Engineer: The target is a universal stress protein from Burkholderiales, possibly a single domain of it. Its site is a beta strand with neighbouring helices and loops, and the binder is a 67-residue minibinder.

Target sequence: MYKRILVPVDGSDISEAALREACALAGEGGGEVRLVYVIDERAIVAGSEFGDMLGVEKAQADAAREILGRLAKNCQGAQTHLIETTSVGQGIGEAIVEEAREWGADLIVSGTHGRTGLRHLLMGSVAEGIVRSSTVPVLLVKA

Starting design: PRRRVIKVYFDLSDLNDDDDDAWALFLARLDSAKESADLSDHDVILIQPYISDDSRGFRVNIIYRDD

The two are predicted to dock like this:
């Protein structure tokens, strides 16, 4: 039975399906679920002014917290956590795997694709990064 | 609903420490296993990495729900 299940989410229907699977597994074994949302600040194009960048970061964090809060209602007792990937060279999948290691997750449950996934590929780039980097089992869910 | 599990084992130890080649081979083999089983719409895939002194790879369970 899995004790600590990490669920990366991005607000997509696929990530919500992943959460449902994780919550069912945790309920069977009395495990904990942690939802994580990754803000990739490297994808933010530098604005014209420093204040514009701070405004964009706050808006992204606020939107991420809203998504996390909404999704957590679908899984009683789930924790939420916001991850920032401001480190040079760290990909989203690697950040998720590092959080799993730090928290002591024994399973990662992820959707096969994110918001922009291409359906003819086996898995999206975030899911691929997770599988390639993970030292624990990864359950991929396709909605 | 009845579940079927297809187990596929990938041993990637023979690749010359080129992680990109090992990864590309893994993805190609996984896609081939999916196509051979005609399970393009399966619900979940459990992927378990393994690394030891002499071997590395993935153990994959493709779980199909027969609705």
């Amino acid at each position: 039975m899995y004790k600590r299940i990490l669920v990366p989410v991005d607000g997509s229907d696929i990530s919500e399906a992943a959460l449902r699977e994780a919550c069912a597994l945790a309920g069977e074994g009395g495990g904990e679920v942690r939802l994580v949302y990754v803000i990739d600040e490297r994808a933010i194009v530098a604005g014209s002014e420093f204040g514009d960048m701070l405004g964009v970061e706050k808006a992204q964090a606020d939107a991420a917290r809203e998504i996390l809060g909404r999704l957590a209602k679908n899984c009683q007792g789930a924790q939420t956590h916001l991850i920032e990937t401001t480190s040079v060279g760290q990909g989203i999948g690697e950040a998720i795997v590092e959080e799993a290691r730090e928290w002591g997750a024994d399973l990662i449950v992820s959707g096969t694709h994110g918001r922009t996934g291409l359906r003819h590929l086996l898995m999206g780039s975030v899911a691929e990064g997770i599988v390639r980097s993970s030292t624990v089992p990864v359950l991929l869910v396709k909605a | 609903p009845r579940r079927r599990v297809i187990k596929v084992y990938f041993d990637l130890s023979d690749l010359n420490d080129d992680d990109d080649d090992a990864w590309a081979l893994f993805l190609a083999r996984l896609d081939s296993a999916k196509e051979s089983a005609d399970l393009s719409d399966h619900d979940v895939i459990l992927i378990q990495p393994y690394i030891s002194d002499d071997s590395r790879g993935f153990r994959v369970n493709i779980i199909y729900r027969d609705d």

How do the two meet?

Analyst: Every structure and change in binding here is a computed prediction, with no laboratory measurement behind it. The binder's second strand pairs with the target strand, its I45 and I47 making backbone hydrogen bonds to target L140 and V138. From the binder's first helix, W23 rests against target E128, V131 and R132, and D20 forms a salt bridge with that arginine.

Engineer: The first step is I45L/L46Y, in the pairing strand. What happens?

Analyst: Predicted affinity is much lower. Binder I45 originally bonds to the backbone of target L140, and L46 lies against target L139, but the variant cannot be placed reliably. Tyrosine may be too bulky, or leucine may support the strand less well than isoleucine.

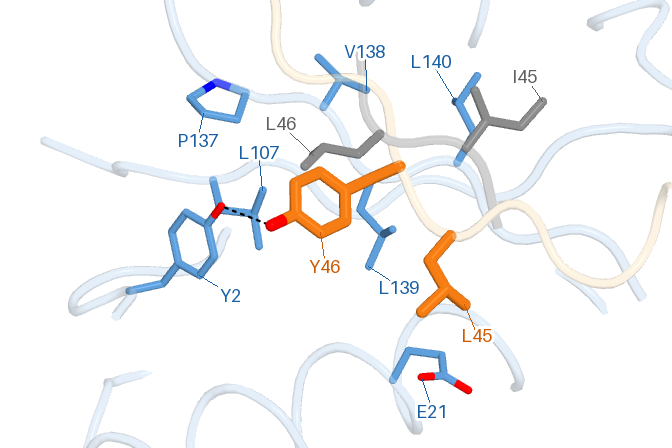
I45L/L46Y near target Y2, E21, L107 and P137 to L140, with old side chains gray, new ones orange and target residues blue. Throughout, dashed lines are the polar contacts of just the one model drawn; the text goes by what most predictions agree on, which may be fewer bonds.

Engineer: What about R65N, in the third strand?

Analyst: Predicted affinity is about the same. Arginine's salt bridge to target E21 disappears, and asparagine finds no lasting partner, so that charge pair seems to contribute little. The starting sequence remains the working design.

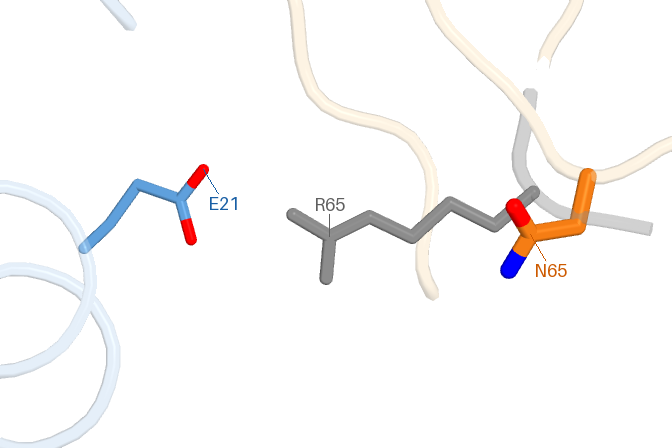
R65N beside target E21.

Engineer: And Q48L, back in the second strand?

Analyst: That lowers predicted affinity. Glutamine sits against target P137, whereas with leucine the binder's placement is uncertain. A polar side chain may suit this spot better, though the contacts don't establish why.

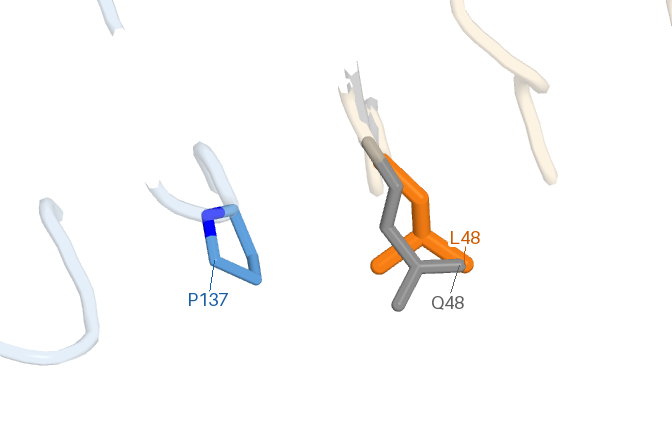
Q48L beside target P137.

Engineer: How does S40Q/L46M fare, changing a loop and the pairing strand?

Analyst: Modelled affinity is lower. Beforehand, binder S40 only grazes target K142 and L46 meets target L139; afterwards there is no dependable arrangement to inspect. Flexible methionine may fit less snugly than leucine, but either mutation could be responsible.

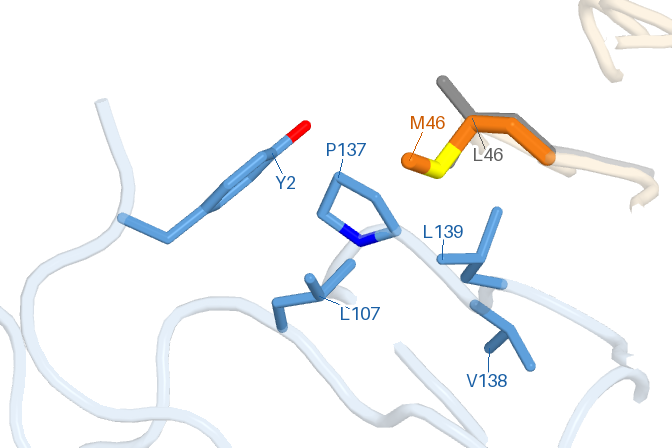
L46M among target Y2, L107 and P137 to L139.

Engineer: What does L46S do alone?

Analyst: It gives much lower predicted affinity, and the binder has no clear placement. Serine is small and polar, so it probably cannot replace leucine's hydrophobic contact with target L139. This time the loss belongs to position 46 alone.

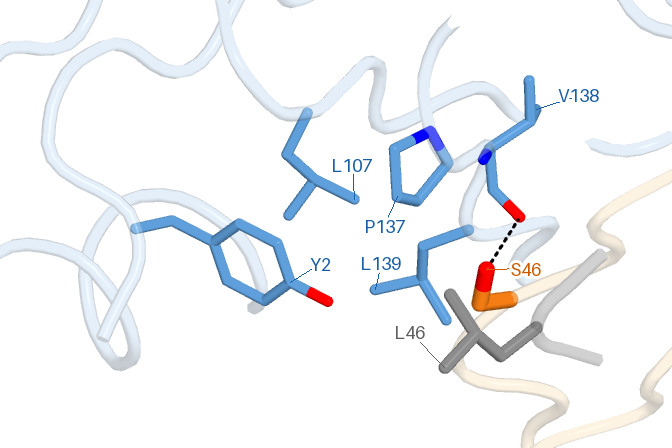
L46S with target Y2, L107 and P137 to L139.

Engineer: Next is A28E/K34F, both in the first helix.

Analyst: Predicted affinity is higher, and this becomes the working design. Binder position 28 has no stable target contact either way. Phenylalanine keeps lysine's contact with target L122 while removing a positive charge near target K142, and binder L39 now settles against K142. Relief of repulsion is a plausible reason, although the two mutations aren't separated.

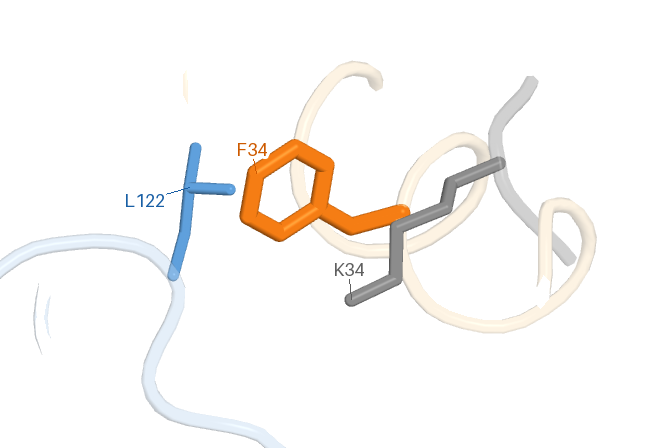
K34F beside target L122.

Engineer: In the same helix, what comes of D20I/W23R?

Analyst: Computed affinity is far lower, with no trustworthy bound arrangement. Isoleucine cannot make aspartate's salt bridge to target R132. Arginine replaces the ring covering target E128, V131 and R132, and may also repel R132. Either change could be costly.

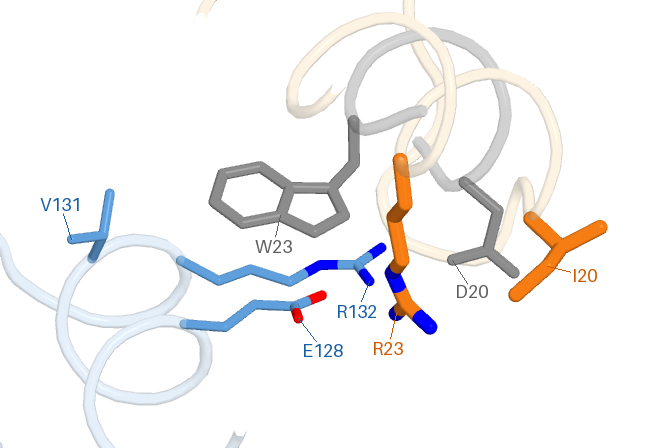
D20I/W23R laid onto the earlier design's pose, with target E128, V131 and R132.

Engineer: And W23F/V44S, in the helix and second strand?

Analyst: This pair has higher predicted affinity, and both mutations carry forward. Phenylalanine loses tryptophan's hydrogen bond to target E128 but still covers E128, V131 and R132, suggesting that bond is dispensable. Serine touches target L139 and V141 just as valine does. These contacts don't reveal which mutation brings the gain.

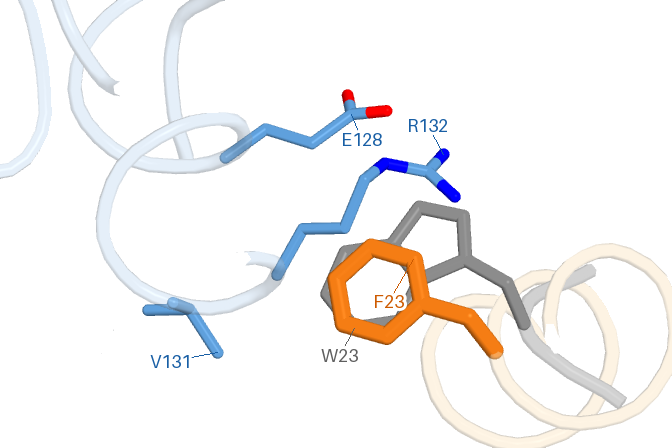
W23F against target E128, V131 and R132.

Engineer: What if tryptophan returns, in D20N/F23W?

Analyst: Affinity is predicted to be lower. Tryptophan regains its hydrogen bond to target E128, while binder position 20 trades its salt bridge with target R132 for a hydrogen bond from neutral asparagine. The missing charge may matter, as may the larger ring.

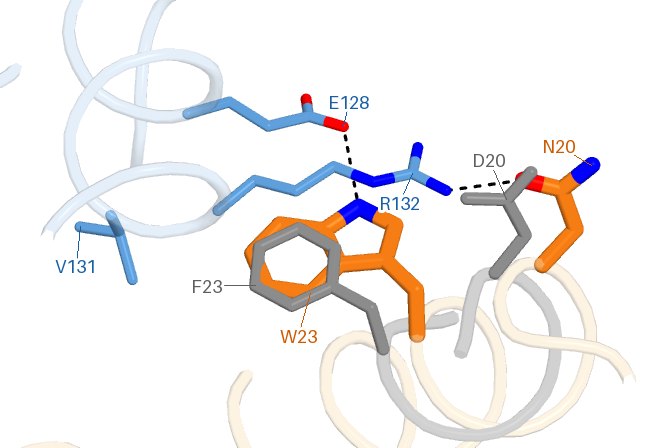
D20N/F23W with target E128, V131 and R132.

Engineer: How about D20E/D31P, also in the first helix?

Analyst: The prediction is lower affinity. Glutamate keeps the charge yet loses the bridge to target R132, so length may matter too. Binder D31 brushes target H120, L121 and L122, whereas proline brushes only H120 and may distort the helix. Binder D41 and I45 also lose packing against target A143 and L140, respectively.

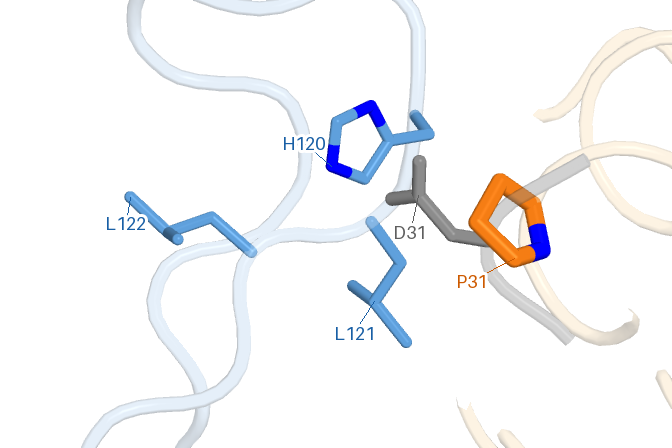
D31P near target H120, L121 and L122.

Engineer: What follows from S40L/L46Q?

Analyst: Expected affinity is lower. Binder L40 gains a backbone hydrogen bond to target K142, and H42 gains packing there, but Q46 contacts target P137 instead of L139. Binder F34 loses target L122, while L39 loses its packing and D41 its salt bridge with target K142. The result fits a preference for leucine at 46, though the loop changes could also explain it.

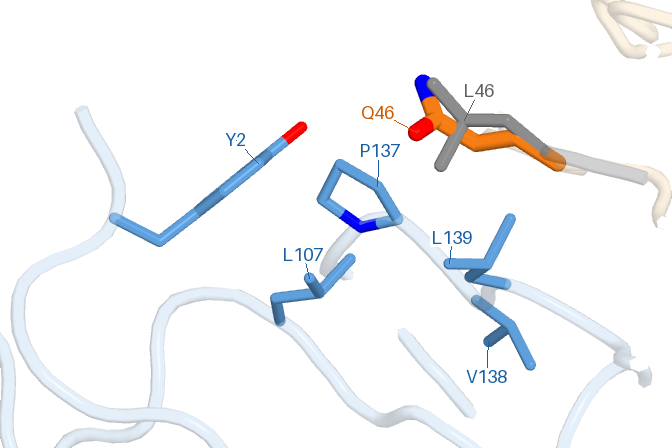
L46Q among target Y2, L107 and P137 to L139.

Engineer: And the neighbouring strand mutation, I47Q?

Analyst: Predicted affinity is far lower. Isoleucine rests on target V131 while its backbone pairs with target V138; with glutamine, the binding geometry is unresolved. Glutamine has the same backbone groups, so the likely problem is a polar side chain in a hydrophobic spot.

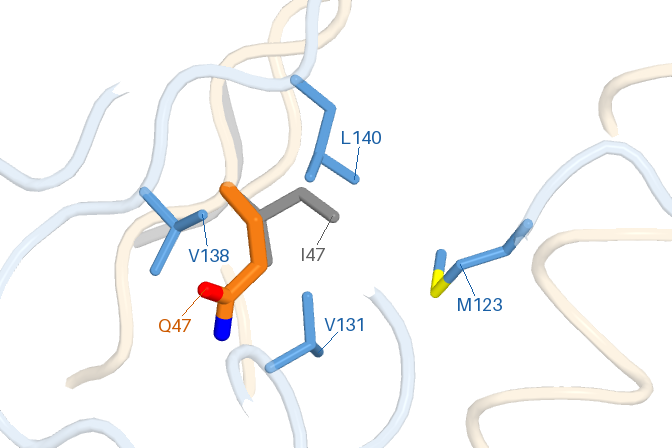
I47Q with target M123, V131, V138 and L140.

Engineer: What does H42P do, in the loop before that strand?

Analyst: It yields higher predicted affinity and joins the working design. Histidine's backbone hydrogen bond with target K142 gives way to a glancing contact. Elsewhere, binder D41 gains packing and a hydrogen bond to the backbone at target R115, and D31 settles against target H120. Binder L39, D41 and I45 lose packing on target K142, A143 and L140, respectively. Proline restricts the backbone, so it may favor a loop shape that suits the new contacts.

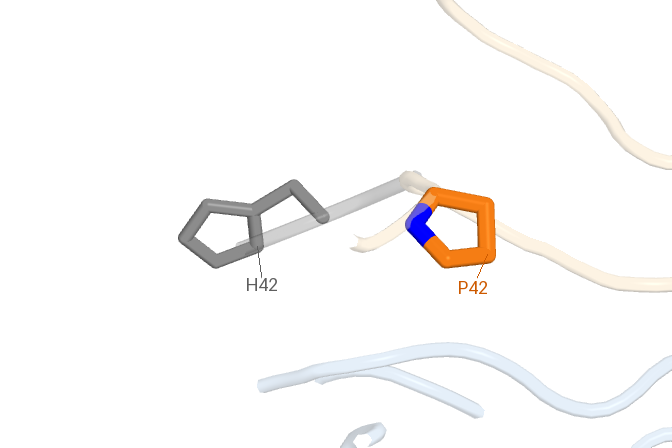
H42P, with the old binder laid onto the new pose.

Engineer: Then comes A24E/F34M, in the first helix.

Analyst: Modelled affinity is essentially unchanged, so neither is kept. Unlike alanine, E24 reaches the target, forming salt bridges with R119 and R132, but it also approaches the target's negative E128. Binder position 34, by now resting on target R115, only skims target L118 as methionine. Binder L30 and D31 gain contacts with L118 as other contacts disappear, so gains and losses may cancel.

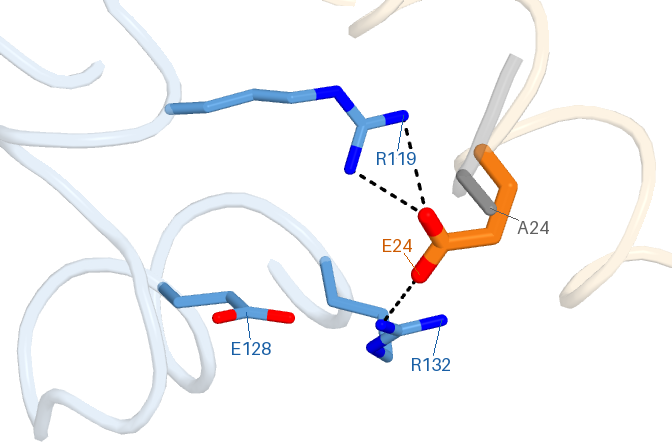
A24E near target R119, E128 and R132.

Engineer: And with a loop mutation as its partner, L15P/A24E?

Analyst: Here predicted affinity is lower. Binder position 15 has no lasting target contact in either form. E24 again bridges to target R132 near E128, but lacks the R119 bridge. Binder L30 and F34 gain target L118, while L27 loses target E128 and D31 loses its packing on target H120. Charge repulsion or proline's effect on the fold could contribute.

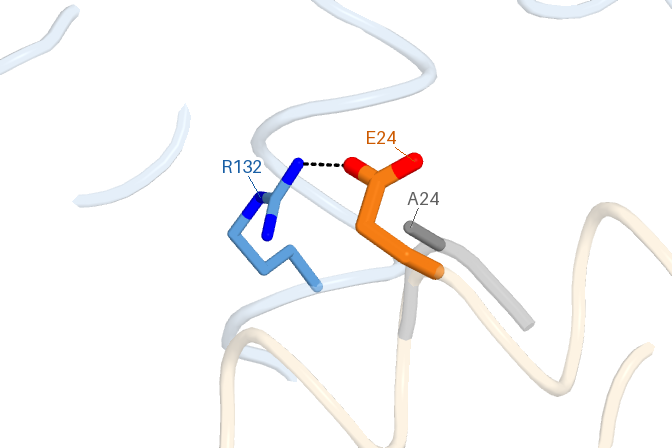
A24E beside target R132.

Engineer: What about S36D/I62V, in the first helix and third strand?

Analyst: Computed affinity holds roughly level, and the working design stays. Neither position engages the target steadily, before or after. Binder L27's contact with target E128 and D41's hydrogen bond to target R115 drop away at no apparent cost.

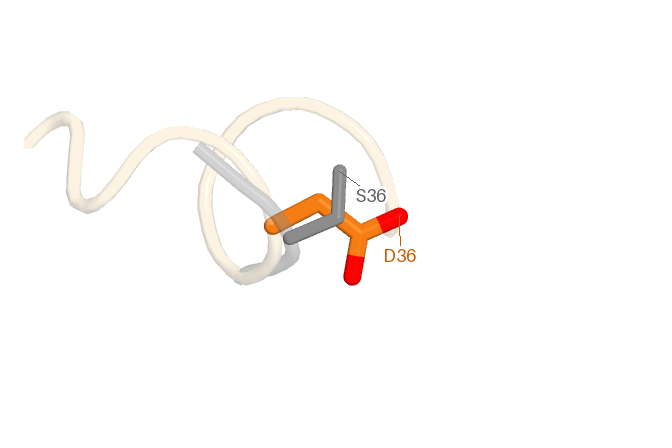
S36D, with no target residue close enough to draw.

Engineer: And R56W, in the third strand?

Analyst: There is little change in predicted affinity, so it isn't kept. Neither side chain holds a target contact. Binder E35 gains target R119 while D41 loses target R115, apparently an even exchange.

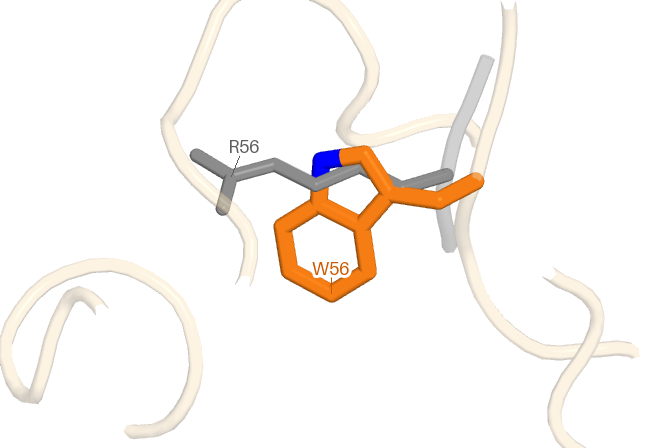
R56W, with no target residue near enough to show.

Engineer: Which design comes out best overall?

Analyst: The one carrying W23F/A28E/K34F/H42P/V44S. Its predicted affinity is much higher than the starting design's, and its interface is modelled with confidence.

Final design: PRRRVIKVYFDLSDLNDDDDDAFALFLERLDSAFESADLSDPDSILIQPYISDDSRGFRVNIIYRDD

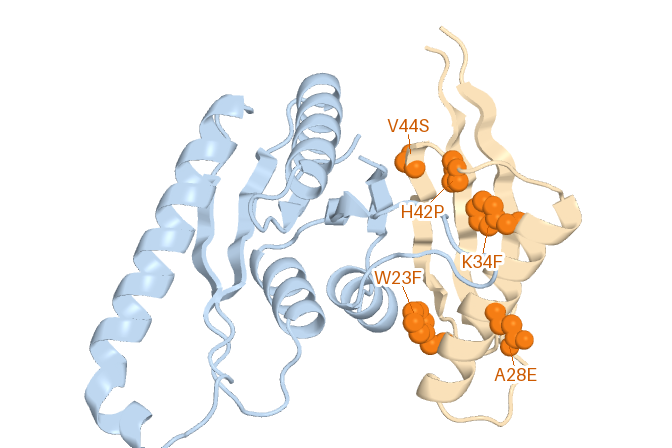
The final complex, with the target pale blue, the binder pale orange and side chains that differ from the start as orange spheres.

Engineer: So what does this target want from a binder?

Analyst: The predictions favor a strand whose backbone pairs with target V138, L140 and K142, here through binder I47, I45 and D43. Single mutations support hydrophobic L46 against target L139, hydrophobic I47 against target V131, and glutamine over leucine at 48, beside target P137. Binder position 44 accepts a small polar serine.

On the binder's helix, they favor aspartate at 20 for target R132, an aromatic ring at 23 over target E128, V131 and R132, and an uncharged, hydrophobic residue at 34. Those preferences come from paired mutations, so they are less certain. Proline at 42 improves predicted affinity by itself, perhaps by shaping the loop.

They argue against polar replacements at binder 46 and 47 and, more tentatively, against disturbing D20, arginine at 23 or proline within the helix. Extra salt bridges are no sure gain: the designs with E24 show no predicted improvement, and removing R65's bridge changes little.